Mutating a nanobody against Narcissus mosaic virus TGBp1

The target is the movement and silencing protein TGBp1 of Narcissus mosaic virus.

Target sequence: MDCKYLLELLDSYSFIRSSRSFSSPIIIHGVAGCGKSTIIQKIALAFPELLIGSFTPALLDSNSGRKQLAVTSDPLDILDEYLGGPNPVVRLAKFCDPLQYSCEQPEVPHFTSLLTWRFCVRTTALLNGIFGCQIKSRREDLCHLTHENPYTTDPKGVVVAHEQEVINLLLQHGCPVTPTQHLWGLTIPVVSVYITSIASLSTVDRANLFLSLTRDSKALHIFEFDAWSHATC

Starting nanobody, numbered sequentially: EVQLVESGGGVVQPGGSLRLSCAASGFTSNPDIMYWYRQAAGIERELIASISISGSTYYVDSVKGRFTISRDNSENTMYLQMNSLRAEDTGLYYCAASDFDSEDNKFYWGQGTLVTVSS

Predicted starting complex, target first:
């Protein structure tokens, strides 16, 4: 096991060193699509003896990798998504995207990245405006991001919402809805997000909205009731 | 051919318990998310609980603490344990499933099983 290789990977993925003095484990924060999973995969290939765990929900996908909680491992060398549950002893590094959690006291990171390959410039501009962050996109193409009238336009793809009133309304109109807590760790080609208002967000609402806005790979459609009517839904 | 078959409905007194099952067949792999919906007479279907392939759960407030959703991925079967049943829990309970592994994003429904809570 070699901390040097981890540090070289963090540098090559443009992670920025904070002022926190080095300690074990190294705490690494990165926005979705910044290369966290790729870094962990490269370390696992180079050092197959390392014990690596994750709180990401276990997903079986024949075309991509999967992550699973290490059921019996305490301690671990590396823990991905460390805000997802109670931490065992971790010897080398912990990774997470803190924007996906409602945790009010994440650990102070040694390294941070806000550079993403997942989201286009339109999506990052939206996220930065809502969440007050400085995410930058390395994606060169324009993504399909739309703001739609929920009263006149039908949704496309997977319909997601987190507000119970919105979920109830969608079901009353015969529209199946996926609650946002199921989205953690998924990538979905086309997503339609329904919300009352972006302007009034609790900490829990912020995490749910961030999850909803970051799941698509092809198209994201946003249906905000208060943007199109004074009527309450 | 995808099929969702519910069972376990019946008549029970207030405060009683029932366990519903939903057997899923015809999927290439296990569905990404399975759902329990409920439909009372004269009302549209409502989502009451759901569970992902990884075991993540969701409940509406009216059933939290009383209902427990679970699934057995090896048998491709979902369950709903309903405790402390109330008259307003009376309705037709539907299993549903969604599968995100293709661009179709298909959503599937069962036929429903009737739950009646009465004295």
């Amino acid at each position: 096991m070699d901390c040097k290789y981890l540090l070289e990977l963090l540098d090559s993925y443009s992670f920025i060193r904070s002022s926190r003095s080095f300690s074990s484990p190294i705490i690494i924060h990165g926005v979705a699509g910044c290369g966290k999973s790729t870094i962990i995969q490269k370390i696992a290939l180079a050092f197959p003896e390392l014990l690596i765990g994750s709180f990401t929900p276990a997903l079986l996908d024949s075309n991509s990798g999967r992550k699973q909680l290490a059921v019996t491992s305490d301690p671990l060398d590396i823990l991905d998504e460390y805000l997802g549950g109670p931490n065992p002893v971790v010897r080398l590094a912990k990774f997470c995207d803190p924007l996906q959690y409602s945790c009010e006291q994440p650990e102070v990171p040694h390294f941070t990245s806000l550079l993403t390959w997942r989201f286009c410039v339109r999506t990052t501009a939206l996220l930065n405006g809502i969440f007050g962050c400085q995410i930058k996109s390395r994606r060169e193409d324009l993504c399909h991001l739309t703001h739609e009238n929920p009263y006149t336009t039908d949704p496309k793809g997977v319909v997601v919402a987190h507000e119970q009133e919105v979920i109830n309304l969608l079901l009353q109109h015969g529209c199946p809805v996926t609650p946002t807590q199921h989205l953690w760790g998924l990538t979905i080609p086309v997503v339609s997000v329904y919300i009352t208002s972006i302007a009034s967000l609790s900490t829990v609402d912020r995490a749910n909205l961030f999850l909803s806005l970051t799941r698509d790979s092809k198209a994201l459609h946003i249906f905000e009731f208060d943007a199109w009517s004074h009527a309450t839904c | 051919e995808v099929q969702l078959v519910e069972s376990g409905g019946g008549v029970v007194q207030p405060g009683g318990s029932l366990r519903l099952s939903c057997a899923a067949s015809g999927f290439t792999s296990n569905p990404d998310i399975m759902y329990w919906y409920r439909q009372a007479a004269g009302i549209e279907r409502e989502l009451i609980a759901s569970i992902s392939i990884s075991g993540s759960t969701y409940y509406v407030d009216s059933v939290k603490g009383r209902f427990t959703i679970s699934r057995d991925n090896s048998e491709n079967t979902m369950y709903l344990q309903m405790n402390s049943l109330r008259a307003e829990d009376t309705g037709l309970y539907y299993c549903a499933a969604s599968d995100f592994d293709s661009e179709d994003n298909k959503f599937y429904w069962g036929q429903g099983t009737l739950v009646t809570v009465s004295s």

All structures and binding outcomes here are computed predictions, not experimental measurements.

1. Problem: Should Ile51Asp in the binder's CDR2, with Asn105Arg in CDR3, be avoided? Solution: Not necessarily; the pair is predicted to be neutral. Neither design docks reliably, so there are no contacts to interpret. The starting design remains the parent, meaning the best design so far.

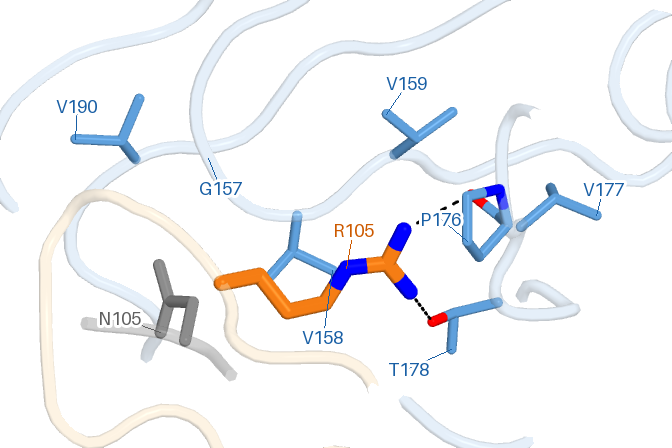
Asn105Arg near target Gly157, Val158 and Pro176, with the old side chain gray, the new one orange and target residues blue. These views use one predicted model apiece and draw its polar contacts as dashes; the text follows the consensus of the predictions, so the two can differ.

2. Problem: Do Thr57Leu and Tyr58His in CDR2 affect binding? Solution: They seem to: predicted binding weakens. This candidate also lacks a dependable placement, so contacts cannot explain the decline.

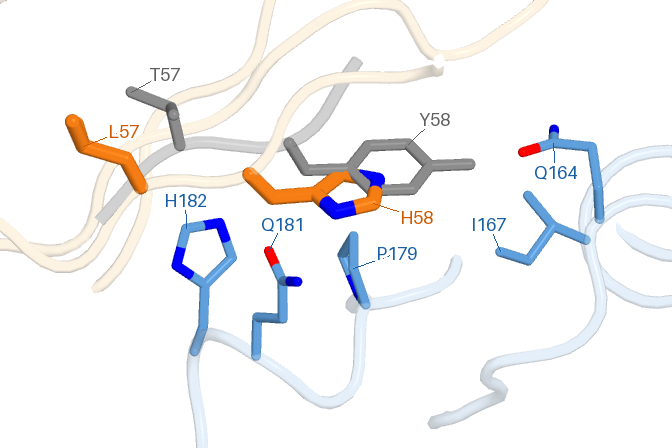
Thr57Leu and Tyr58His near target Gln164, Ile167 and Gln181.

3. Problem: Is the interaction likely to be reinforced by Ile33Val in CDR1 and Ser98Gln in CDR3? Solution: Yes, the predicted gain is large. The binder now settles into a defined position, with Val33 against target His182 and Gln98 hydrogen-bonded to target Thr178. Glutamine plausibly reaches a polar partner that serine is too short to meet, although this comparison alone cannot divide the credit. This candidate becomes the parent.

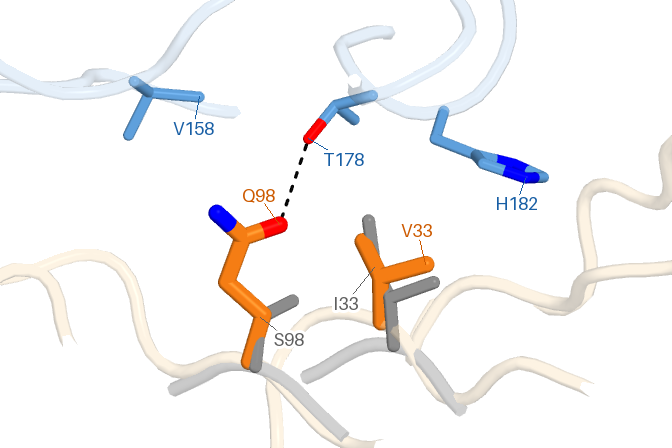
Ile33Val and Ser98Gln near target Val158, Thr178 and His182.

4. Problem: Which binds more tightly, the Ser54Trp candidate or the parent? Solution: Neither; they are predicted to be equivalent. At this CDR2 position, tryptophan keeps serine's contact with target Pro57 and adds target Leu186, but binder Ser56 stops resting against target His182. Gain and loss may cancel, and the parent stays.

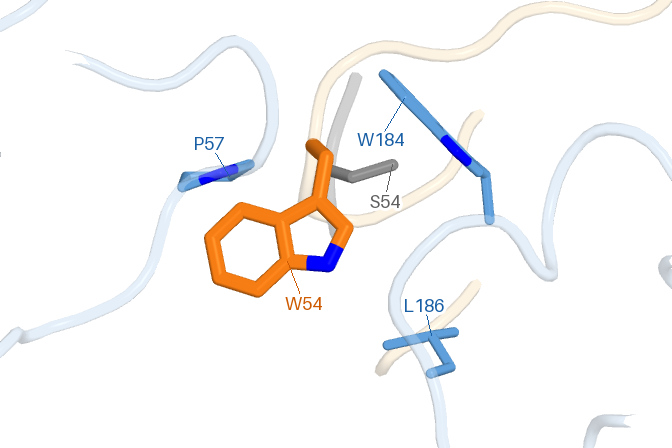
Ser54Trp near target Pro57, Trp184 and Leu186.

5. Problem: Is binding better after Ile53Gly and Ser54Asp in CDR2, or not? Solution: It is predicted to be far worse. In the parent, Ile53 has no lasting target contact and Ser54 touches target Pro57; the candidate no longer docks reliably. Glycine may loosen the loop, or aspartate's charge may suit the site poorly.

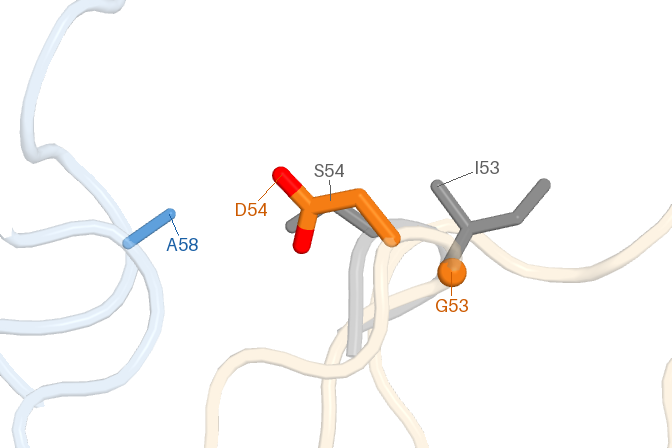
Ile53Gly and Ser54Asp near target Ala58, with the parent overlaid on the new pose.

6. Problem: Should Ser56His with Tyr58Asp in CDR2 be avoided? Solution: Yes, predicted binding drops sharply. The parent's Ser56 hydrogen-bonds to target His182 and the target backbone at Gln181. Its Tyr58 hydrogen-bonds to target Gln164 and lies against target Ile167, Pro179 and Gln181. The candidate has no clear placement, perhaps because histidine crowds a small site while aspartate brings charge to a largely nonpolar patch.

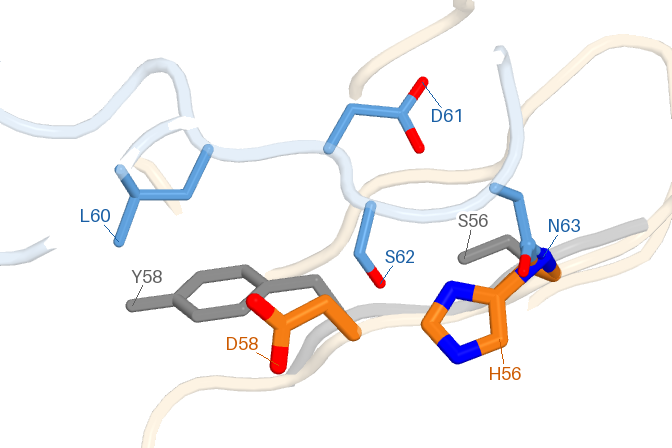
Ser56His and Tyr58Asp near target Leu60 through Asn63, with the parent overlaid on the new pose.

7. Problem: Do Ser54Gly and Ser56Thr affect binding? Solution: They don't appear to in the predictions. Both new residues only graze the target, and Ser56's hydrogen bonds disappear, as does some packing by binder Ser52 and Tyr58. In possible compensation, target Arg66 forms a salt bridge with binder Asp32 and meets binder Ile53, while binder Leu47 reaches target Pro179. The parent stays.

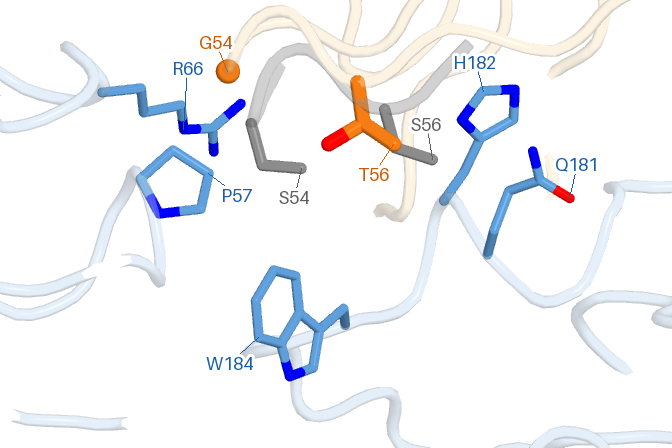
Ser54Gly and Ser56Thr near target Pro57, Arg66 and His182.

8. Problem: Is the interaction likely to be reinforced by Ser56Tyr and Tyr58Arg? Solution: No, it is predicted to be severely undermined. No trustworthy binding arrangement remains. A bulky ring may not fit where serine meets target His182, and charged arginine may be a poor cover for target Ile167 and Pro179. Either could be responsible.

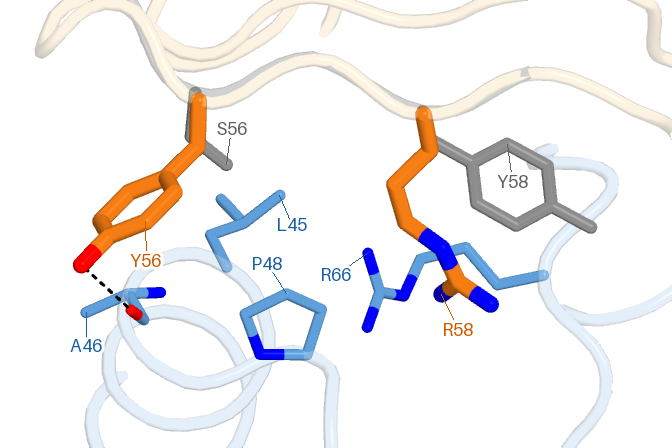
Ser56Tyr and Tyr58Arg near target Leu45, Pro48 and Arg66, with the parent overlaid on the new pose.

9. Problem: Which binds more tightly, the Tyr58Phe candidate or the parent? Solution: Neither; their computed binding is about equal. Removing the hydroxyl costs the hydrogen bond to target Gln164, and binder Ser50 loses packing with target His182. The ring still covers target Ile167, Pro179 and Gln181, suggesting that it matters more than the hydroxyl. The parent keeps Tyr58.

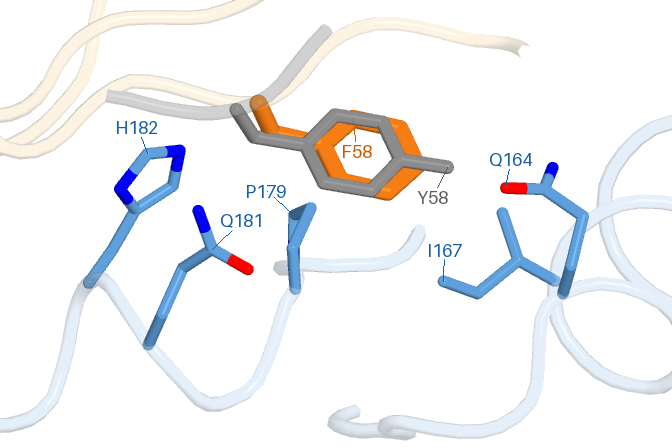
Tyr58Phe near target Gln164, Ile167 and Pro179.

10. Problem: Is binding better after Ser56Tyr and Asn105Trp, or not? Solution: It is far worse in the model, and docking becomes uncertain. The parent's Asn105 touches target Val158 and hydrogen-bonds to the backbone of target Gly157, while its Ser56 bonds to target Gln181 and His182. Large aromatics probably disrupt such close polar contacts, though neither mutation is tested alone.

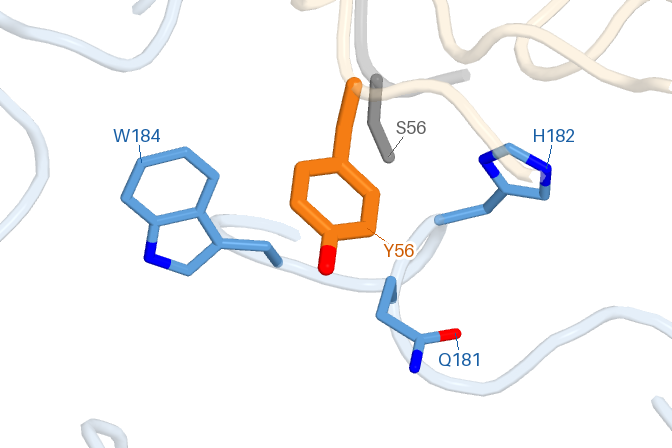
Ser56Tyr near target Gln181, His182 and Trp184.

11. Problem: Should the reversion Val33Ile be avoided? Solution: Yes, predicted binding drops. Isoleucine touches target Thr178 as well as His182, but binder Ser56, Tyr58 and Phe100 lose packing with target His182, Ile167 and Leu186, respectively. The extra carbon may nudge the surfaces apart. This candidate differs from the start only by Ser98Gln and still docks, so Gln98 appears sufficient to position the binder, with Val33 improving the fit.

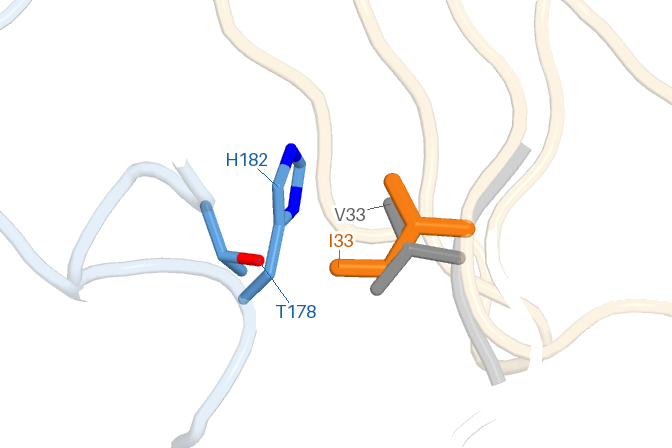
Val33Ile near target Thr178 and His182.

12. Problem: Does Ser54Val affect binding? Solution: It seems to: modelled binding weakens. Valine still touches target Pro57, but binder Ser56 loses its packing and both hydrogen bonds with target His182. Because the larger tryptophan is tolerated here, branching close to the backbone is a likelier cause than size.

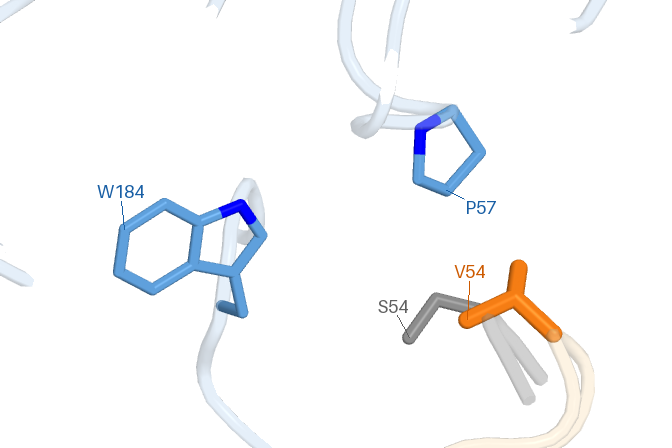
Ser54Val near target Pro57 and Trp184.

13. Problem: Is the interaction likely to be reinforced by Tyr58Gln in CDR2 and Phe107Val in CDR3? Solution: No, a large loss is predicted, with no settled placement. The parent's Tyr58 and Phe107 rest against target Pro179 and Pro176, respectively. Aromatic rings pair well with proline, so removing both may take away two supports, whose separate contributions are unknown.

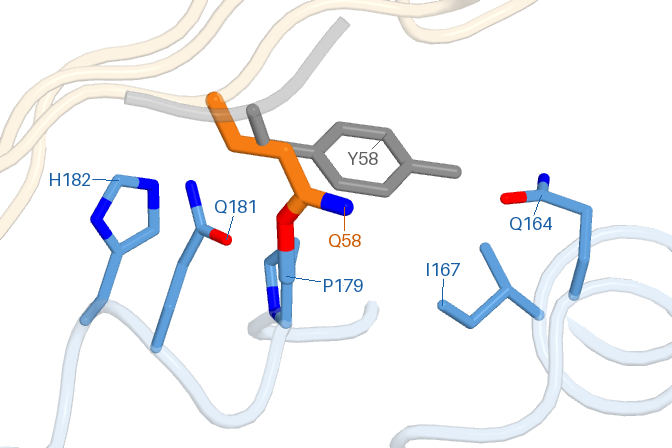
Tyr58Gln near target Ile167, Pro179 and Gln181.

14. Problem: Which binds more tightly, the Thr57Tyr candidate or the parent? Solution: Neither; the predictions look equivalent. Either residue hydrogen-bonds to target Gln181 through its own backbone, which may explain the tolerance. Binder Leu47, Ile51 and Asn73 gain contacts, while binder Ser56 loses packing with target His182. The parent stays.

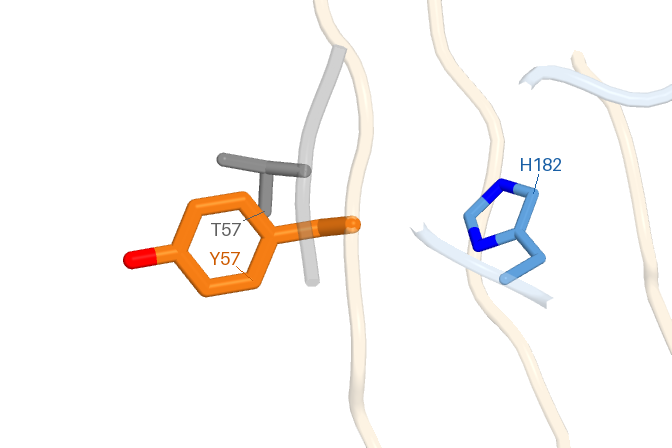
Thr57Tyr near target His182.

15. Problem: Is binding better after Ser56Thr alone, or not? Solution: Better, yes, by prediction. Threonine keeps both hydrogen bonds to target His182, although it gives up packing there and the bond to target Gln181's backbone. Binder framework residue Leu47 gains contact with target Pro179, but it does so in neutral candidates too, so the contacts do not fully explain the improvement. The added methyl may steady the loop. This candidate becomes the parent.

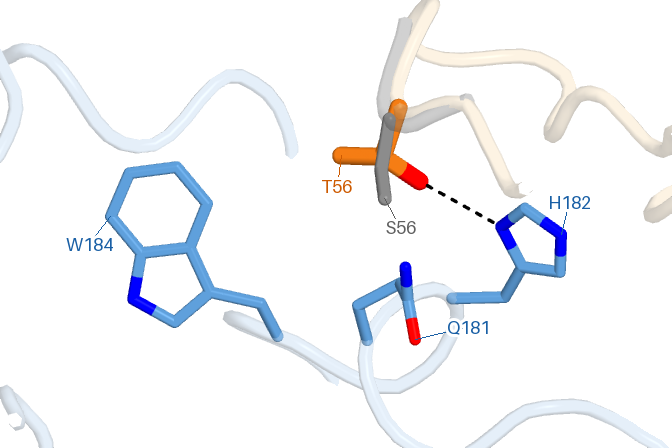
Ser56Thr near target Gln181, His182 and Trp184.

16. Problem: Should Ser54Gly with Phe107His be avoided? Solution: No, the pair boosts predicted binding. Glycine makes only faint contact with target Pro57, while histidine keeps a ring against target Pro176. This candidate differs from candidate 7 only by Phe107His and fares better, which points to histidine as the source of the gain. A smaller, more polar ring may suit the site, though the contacts show no clear reason. Both mutations enter the parent.

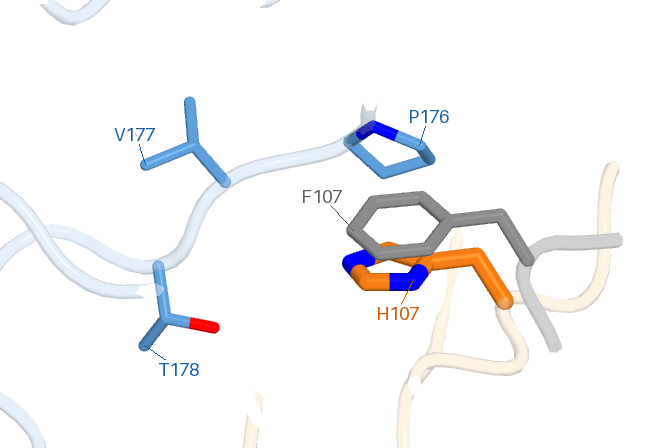
Phe107His near target Pro176, Val177 and Thr178.

17. Problem: Does Phe100Leu in CDR3 affect binding? Solution: It seems to: predicted binding improves slightly. Leucine retains contact with target Val158 and Ile188 but gives up target Thr178, Leu183 and Leu186. Elsewhere, binder Leu47 meets target Ile167, and target Gln164 gains packing from binder Tyr58 and a hydrogen bond with binder Tyr59's backbone. The smaller side chain may let the binder seat differently. The mutation is kept.

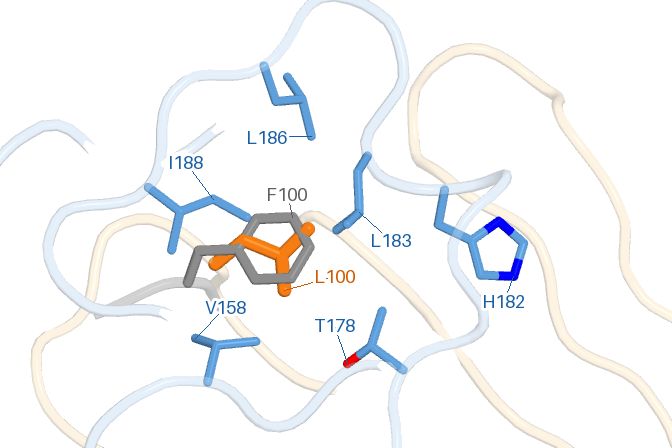
Phe100Leu near target Val158, Leu186 and Ile188.

The best design overall is candidate 17, carrying Ile33Val, Ser54Gly, Ser56Thr, Ser98Gln, Phe100Leu and Phe107His. It is predicted to bind far better than the start, with a confidently modelled interface.

Final sequence: EVQLVESGGGVVQPGGSLRLSCAASGFTSNPDVMYWYRQAAGIERELIASISIGGTTYYVDSVKGRFTISRDNSENTMYLQMNSLRAEDTGLYYCAAQDLDSEDNKHYWGQGTLVTVSS

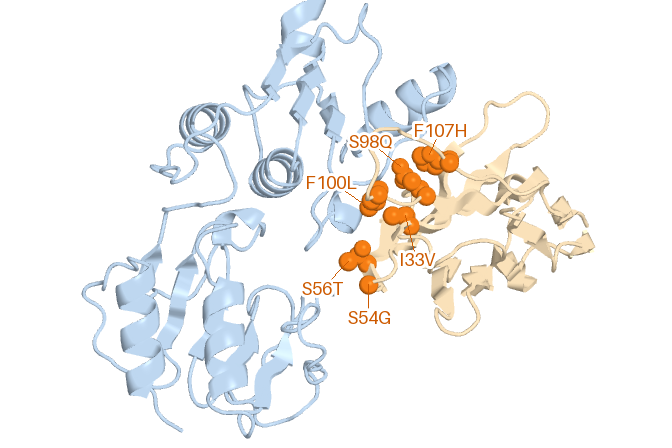
The final complex, with the target pale blue, the binder pale orange and side chains that differ from the start as orange spheres.

The predictions favor a binder that grips the target from Pro176 to His182 with compact hydrogen-bonding residues and a few rings. Binder Gln98 and Tyr35 bond to target Thr178, while small binder side chains, Val33, Ser50, Ser52 and Thr56, surround target His182. Binder position 58 suits tyrosine or phenylalanine over target Ile167 and Pro179, and position 107 favors histidine against target Pro176. Binder position 57 contributes through its backbone.

Around this core, the models slightly prefer leucine at binder position 100 against target Val158 and Ile188. Binder Asn105 bonds to the target backbone, and binder Glu103, never mutated, forms a salt bridge with target Lys218.

The predictions disfavor isoleucine at binder position 33 and valine at 54. On the weaker evidence of paired mutations, they also disfavor bulky rings at 56, charged or nonaromatic residues at 58, and Gly53 with Asp54.